A tryptophan on a loop, just ahead of the active-site cysteines, is the landmark of this site on thioredoxin from Cyanophyceae. The binder is a helical minibinder of 73 residues.

Target sequence: MAPLPIRDEVFTAEVMQAPEPVLVYVWADWCGPCRLMTQILTQMAPAWQGRLKMVKMHADENPLTVKQYQVEGIPTLLLFRGGELLWNHEGVLNQAKLQQALTQYLAV

Starting binder: DRRRRILEILRRVYRKAEEKGVSWYFKRIAMARAFGFFAGKYFLGDPELARKYYRKLRSNFDFLAEILEEELR

Co-folded model of the target and the binder:
């Protein structure tokens, strides 16, 4: 399952109030490295279905989120659970390291 | 001269960011990184700082970093 595109207006409902952990992926069309990060997330999504919600937010269309979490570079990953930011990462993160971070912070 | 060339390169960077639809928020970040590169390289004599700004620009704005490479070859 590919990351679900969302916008600032639904961030609270889709991320902060979600019953499952949420991985927020901030990207943009002009971001070359984002192509690789999108591919990695798409490939990982089936293994995490039901255990992790993956959403994506376009950096230029979502100024409230990029400002709130001080996103100054993309791709950026933000991991939430229970309305709390558990972990974040700026830059491309390969599948092995992303798997390790998810396992560590989600205790699975 | 050098100052004039640097300003021309920075104008090209700005116009390219506008062509790509980069928002004001990220456009300011891109321009600050491009300026930081030139400041480090030519005005502060700090090649490590110049490399840091170049790498930051390239990591998110590779199409803008290419402009700097072309002009400094």
């Amino acid at each position: 399952m590919a990351p679900l595109p969302i916008r600032d207006e639904v961030f609270t409902a889709e991320v902060m109030q979600a019953p499952e952990p949420v991985l927020v992926y901030v990207w943009a069309d002009w971001c070359g490295p984002c192509r690789l990060m999108t591919q990695i997330l798409t490939q990982m999504a089936p293994a995490w279905q039901g255990r992790l919600k993956m959403v994506k937010m376009h950096a230029d269309e979502n100024p409230l989120t990029v400002k709130q979490y001080q996103v100054e570079g993309i791709p950026t990953l933000l991991l939430f659970r229970g309305g709390e930011l558990l972990w974040n990462h700026e830059g491309v993160l390969n599948q092995a390291k992303l798997q390790q971070a998810l396992t560590q912070y989600l205790a699975v | 001269d050098r100052r004039r060339r640097i300003l021309e390169i920075l104008r090209r960077v700005y116009r390219k960011a506008e062509e790509k639809g980069v928002s004001w928020y990220f456009k300011r970040i891109a321009m600050a990184r491009a300026f930081g590169f030139f400041a480090g390289k030519y005005f502060l004599g700090d090649p490590e700082l110049a490399r840091k700004y170049y790498r930051k620009l390239r990591s998110n704005f590779d199409f803008l970093a290419e402009i700097l490479e072309e002009e400094l070859r």

All structures and effects on binding here are computed, not measured. Each mutant is built on the current lead, initially the starting binder, and its changes are kept only if it takes over. Changes always refer to binder residues.

A17->L/S59->N/N60->S alters helices 1 and 3. A17 has no lasting target contact, S59 grazes target P33 and I74, and N60 rests on target G73 while hydrogen-bonding to the I74 backbone. With these changes, the target is predicted to be held far more tightly, and this mutant becomes the current lead. S60 keeps the bond and packs against I74, N59 also brushes P75, and L17 makes no contact. Binder Y25 gains a bond to the target V66 backbone, and binder D62 now bonds to the target G32 backbone and packs on P33. The smaller serine may let the binder settle closer, though no change is isolated.

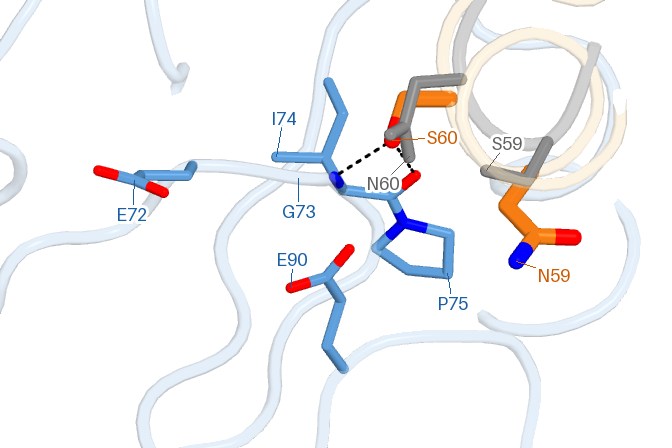
N60->S and S59->N near target G73, I74 and P75, with old side chains gray, new ones orange and target residues blue. These views use one predicted model apiece and draw its polar contacts as dashes; the text counts only contacts that most of the models share.

R11->E/N59->S/S60->N reverses a charge away from the interface and restores the starting residues at 59, which skims target P33, I74 and P75, and 60, which bonds to I74. In the model, this greatly weakens binding. N60 still makes its bond, but binder D62 loses target G32 and P33. That contact seems to depend on the N59/S60 pair, although E11 may share in the loss.

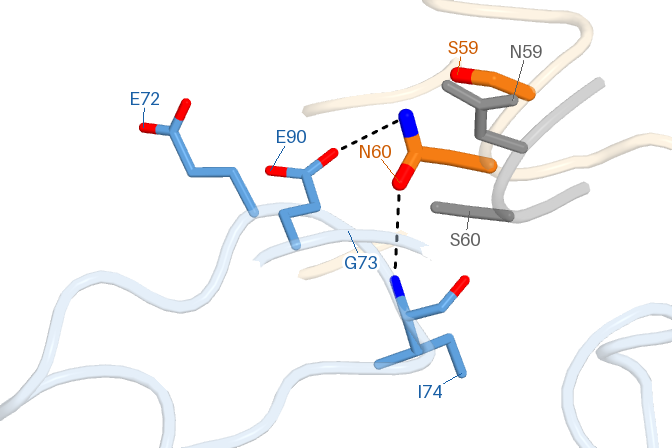
S60->N and N59->S beside target G73, I74 and E90.

F26->L/I29->S trims helix 2, where F26 lies against target W30, A59, V66, V71 and E72, and I29 against E72. The mutant shows a predicted affinity gain and becomes the current lead. L26 packs on target W30, E72 and G73, and S29 adds a hydrogen bond to the E72 backbone. Binder Y25 loses its backbone bonds to target V66 and V71 but picks up Q70. Smaller side chains, one of them polar, plausibly suit this loop's exposed backbone.

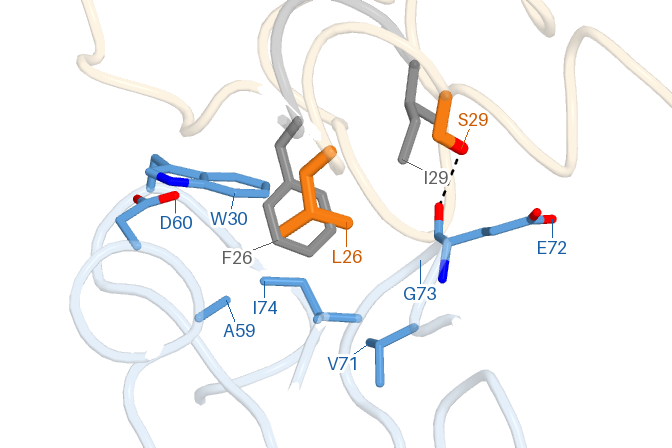
F26->L and I29->S with target W30, V71, E72 and G73.

Y25->L/S29->T/N59->R replaces a ring spanning target V66, K67, Q70 and V71, the serine bonded to E72, and the lightly touching N59. Should these be adopted, the expected hold on the target is far weaker. L25 reaches only V66 and K67, T29 keeps the serine's contacts, and R59 moves to target E90 and G91. Binder R33 loses its bond to the E72 backbone, so the cost probably lies in poorer coverage of that loop.

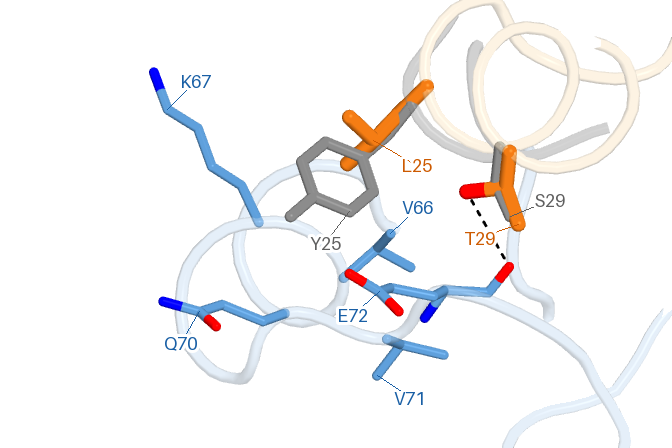
Y25->L and S29->T facing target V66, K67, Q70, V71 and E72.

S23->D/N59->P/S60->A removes the hydroxyls that bond to target D60 and I74, along with N59's light contact. Predicted binding falls sharply, and the model finds no reliable placement for the binder. Aspartate could repel target D60, proline could distort helix 3, and alanine has no side-chain donor.

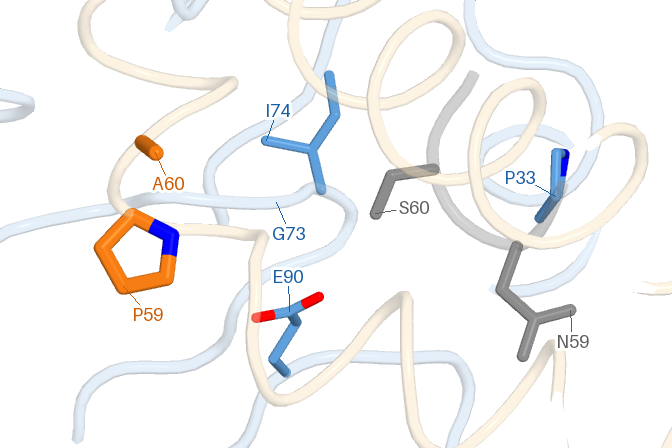
S60->A and N59->P laid onto the earlier design's pose, near target P33, G73 and I74.

V22->L/S60->N/D62->Y alters the residues touching, respectively, target W30, G73 with I74, and G32 with P33. The result is a large predicted affinity loss, with no trustworthy pose. Earlier designs dock with N60, so it is unlikely to be the whole explanation; the bulkier L22 or Y62 may crowd the active-site edge.

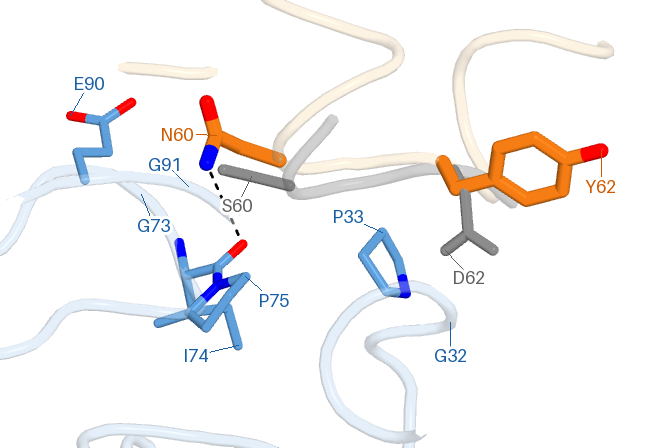
S60->N and D62->Y near target G32, P33, G73 and I74.

E8->R/L57->I/L72->M changes residues that have no persistent contact with the target. With these adopted, the target is predicted to be held more tightly, and the mutant becomes the current lead. The new side chains make no lasting contact either, so their contacts do not explain the gain. Better helix packing or charge balance is possible.

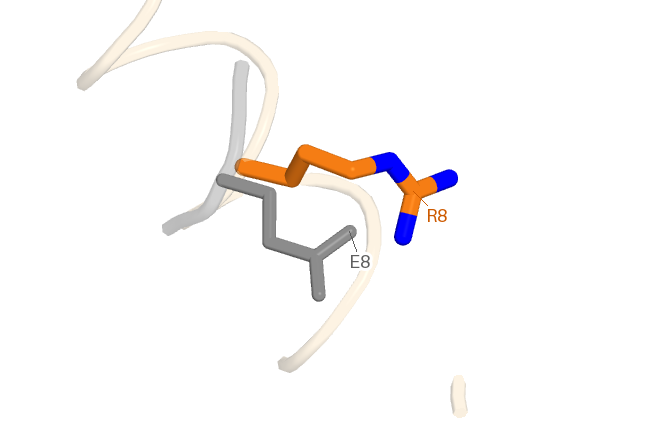
E8->R, with no target residue close enough to be drawn.

K20->Y/S23->D/F63->G alters K20 and F63, both against target W30, and S23, which bonds to target D60 through both backbone and side chain. These changes greatly weaken modelled binding. Y20 still meets W30, but G63 does not, and D23 retains only the backbone bond. Uncovering the tryptophan and putting like charges together are both likely costs.

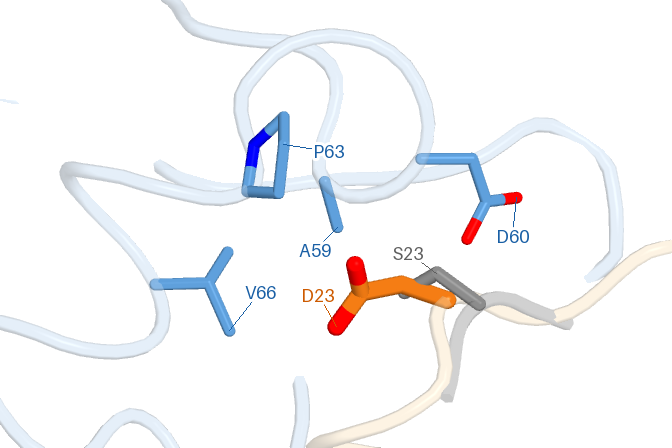
S23->D beside target A59, D60 and V66.

R33->N/N59->M/S60->A touches a polar cluster as well as the peripheral N59. In the current lead, R33 bonds to the target E72 backbone and forms a salt bridge with target E90, while S60 bonds to both I74 and E90. Predicted affinity drops steeply, and no dependable complex emerges. Asparagine is short and neutral and alanine lacks the hydroxyl, which probably leaves E90 without partners.

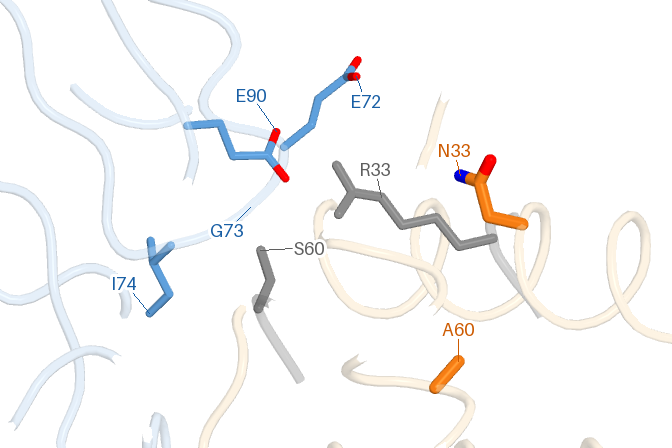
S60->A and R33->N laid onto the earlier design's pose, with target E72, I74 and E90.

V22->H/S29->R/S60->V replaces the valine on target W30 and the serines bonded to E72, I74 and E90. Should it be adopted, the target is expected to be held much more weakly. The binder's position is uncertain, but arginine may be too long for the serine's place, and valine cannot supply a hydroxyl's bonds.

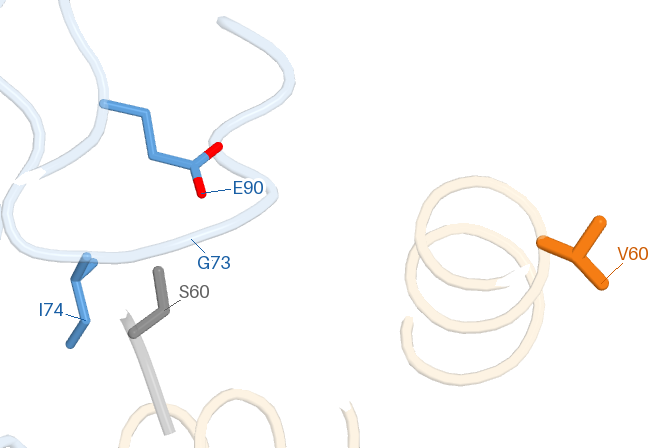
S60->V laid onto the earlier design's pose, beside target G73, I74 and E90.

V22->K/S23->Y rewrites the binder loop that meets target W30 and D60. The pair strongly weakens predicted binding. K22 leaves W30, and Y23 only grazes D60. Binder Y25 also loses target V66 and K67, and L26 loses G73, suggesting that the longer side chains push the start of helix 2 away.

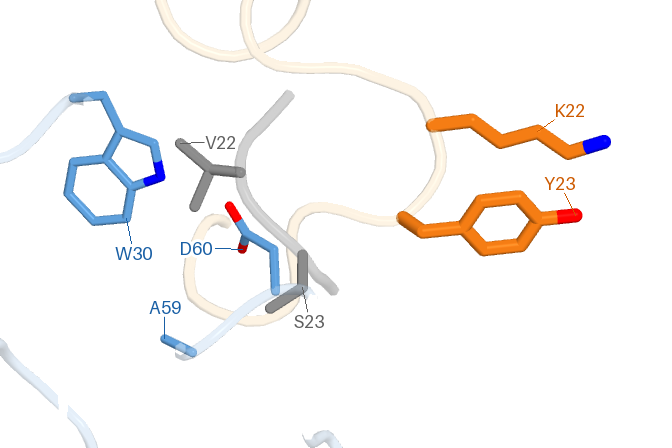
S23->Y and V22->K near target W30, A59 and D60.

S60->F/F61->L changes the serine bonded to target I74 and E90 and the ring resting on target W30. It gives a large computed affinity loss and no credible docked structure. A phenyl group probably fits poorly among polar partners, and leucine offers W30 less flat surface.

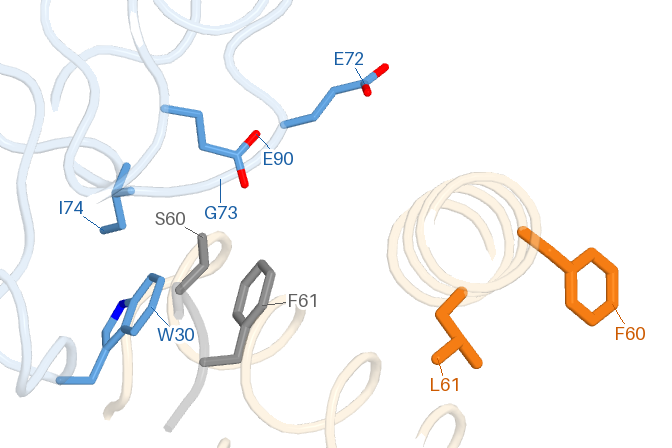
S60->F and F61->L laid onto the earlier design's pose, with target W30, I74 and E90.

L26->F/N59->L/F63->H alters L26, against target W30, E72 and G73; N59, grazing P33, I74 and P75; and F63, on W30. With these, the predicted grip is much looser and the placement unreliable. F26 is accommodated in earlier designs alongside I29, so the trouble may lie in its new context, in L59, or in the more polar H63.

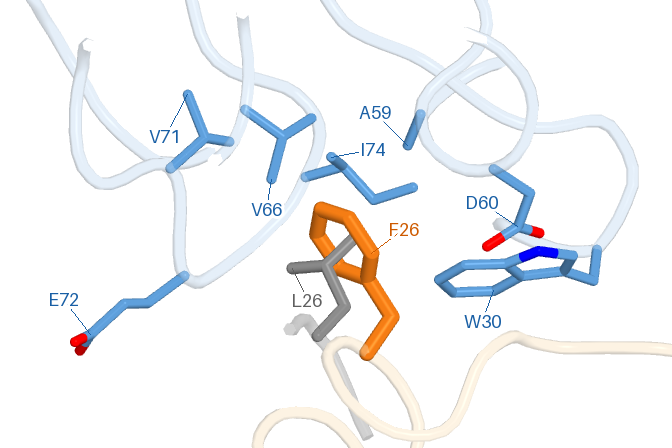
L26->F among target W30, A59, V66 and E72.

L26->M/N59->V/D62->E varies the same leucine and asparagine, plus the aspartate on target G32 and P33. Modelled binding is weakened by a wide margin. M26 trades target G73 for A59, V59 shifts to E90, and E62 keeps P33 but loses the G32 bond. Binder Y25 slips off target Q70 and V71. Glutamate's extra length may misplace its carboxylate, though the other changes could also shift the binder.

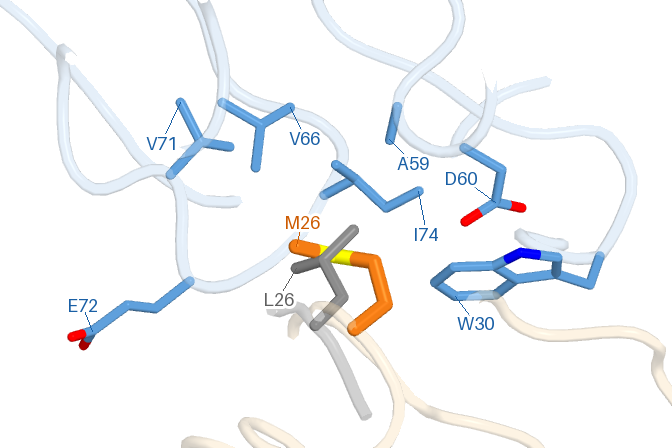
L26->M among target W30, A59, V71 and E72.

K20->M/F61->I/F63->L swaps side chains that all lie against target W30. The prediction is a large affinity loss, without a convincing pose. The replacements are all hydrophobic, which suggests that W30 needs shape, perhaps aromatic faces, as well as a nonpolar surface.

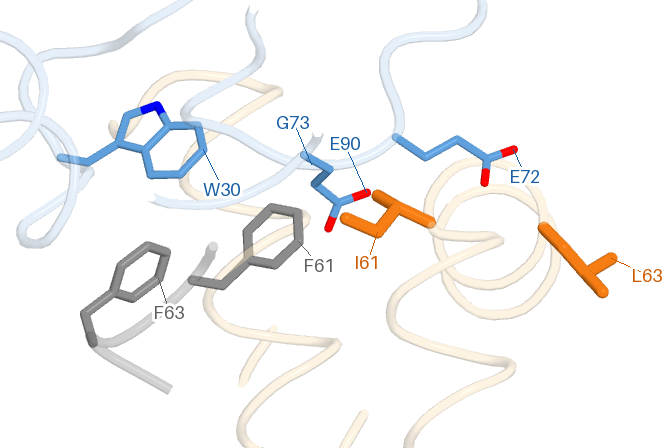
F61->I and F63->L laid onto the earlier design's pose, near target W30 and E72.

L26->F/R33->P/S60->Q changes the leucine between target W30 and E72, and both binder partners of target E90. Should these be adopted, the predicted hold is far weaker. No pose is secure enough to read contacts from, but proline removes the salt-bridging group and probably disrupts helix 2.

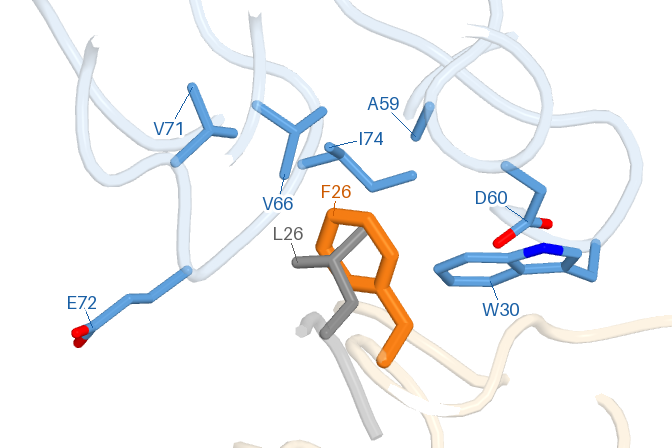
L26->F with target W30, V66, E72 and I74.

K20->R/S60->Q/F61->N replaces K20 and F61 on target W30, and S60 at I74 and E90. This sharply weakens computed binding and leaves the arrangement of the complex in doubt. Glutamine may overshoot the serine's partners, while asparagine puts a small polar group where a ring covered W30.

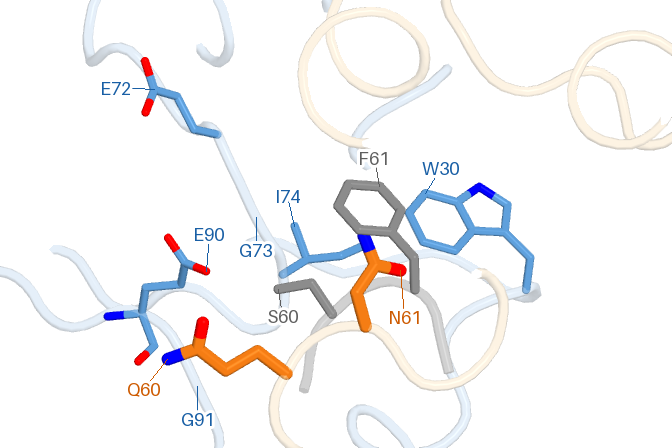
S60->Q and F61->N laid onto the earlier design's pose, with target W30, I74 and E90.

The best design overall carries E8->R/A17->L/F26->L/I29->S/L57->I/S59->N/N60->S/L72->M. It is predicted to bind far better than the starting binder, with a confidently modelled interface.

Final binder: DRRRRILRILRRVYRKLEEKGVSWYLKRSAMARAFGFFAGKYFLGDPELARKYYRKIRNSFDFLAEILEEEMR

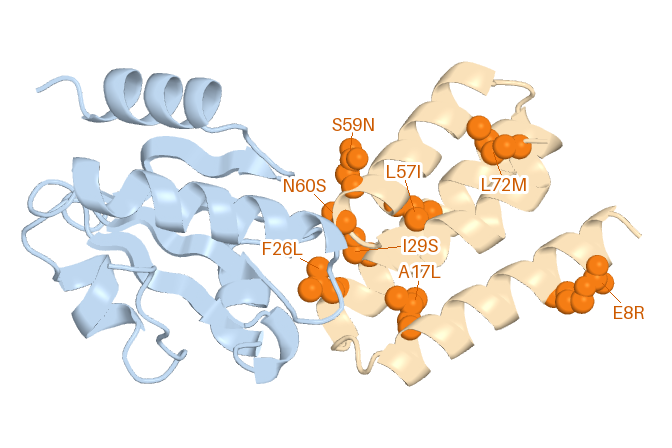
The whole final complex, target pale blue and binder pale orange, with side chains that differ from the start as orange spheres.

The predictions favor enclosing target W30 with binder K20, V22, L26, F61 and F63, keeping the aromatic rings at 61 and 63. Around it they favor small hydrogen-bonding side chains: binder S23 for target D60, S29 for the E72 backbone, S60 for the I74 backbone and E90, and D62 for the G32 backbone. Binder R33 supplies the reach and charge to link target E72 and E90, and Y25 covers target V66, K67, Q70 and V71. Binder N59 touches little, yet every mutant replacing it fares worse.

The predictions argue against acid or bulk at binder 23, anything tried in place of serine at 60, longer side chains at 22 and 62, proline within the contacting helices, and losing the rings on target W30. Because every mutant combines changes, these preferences are inferences from the combinations.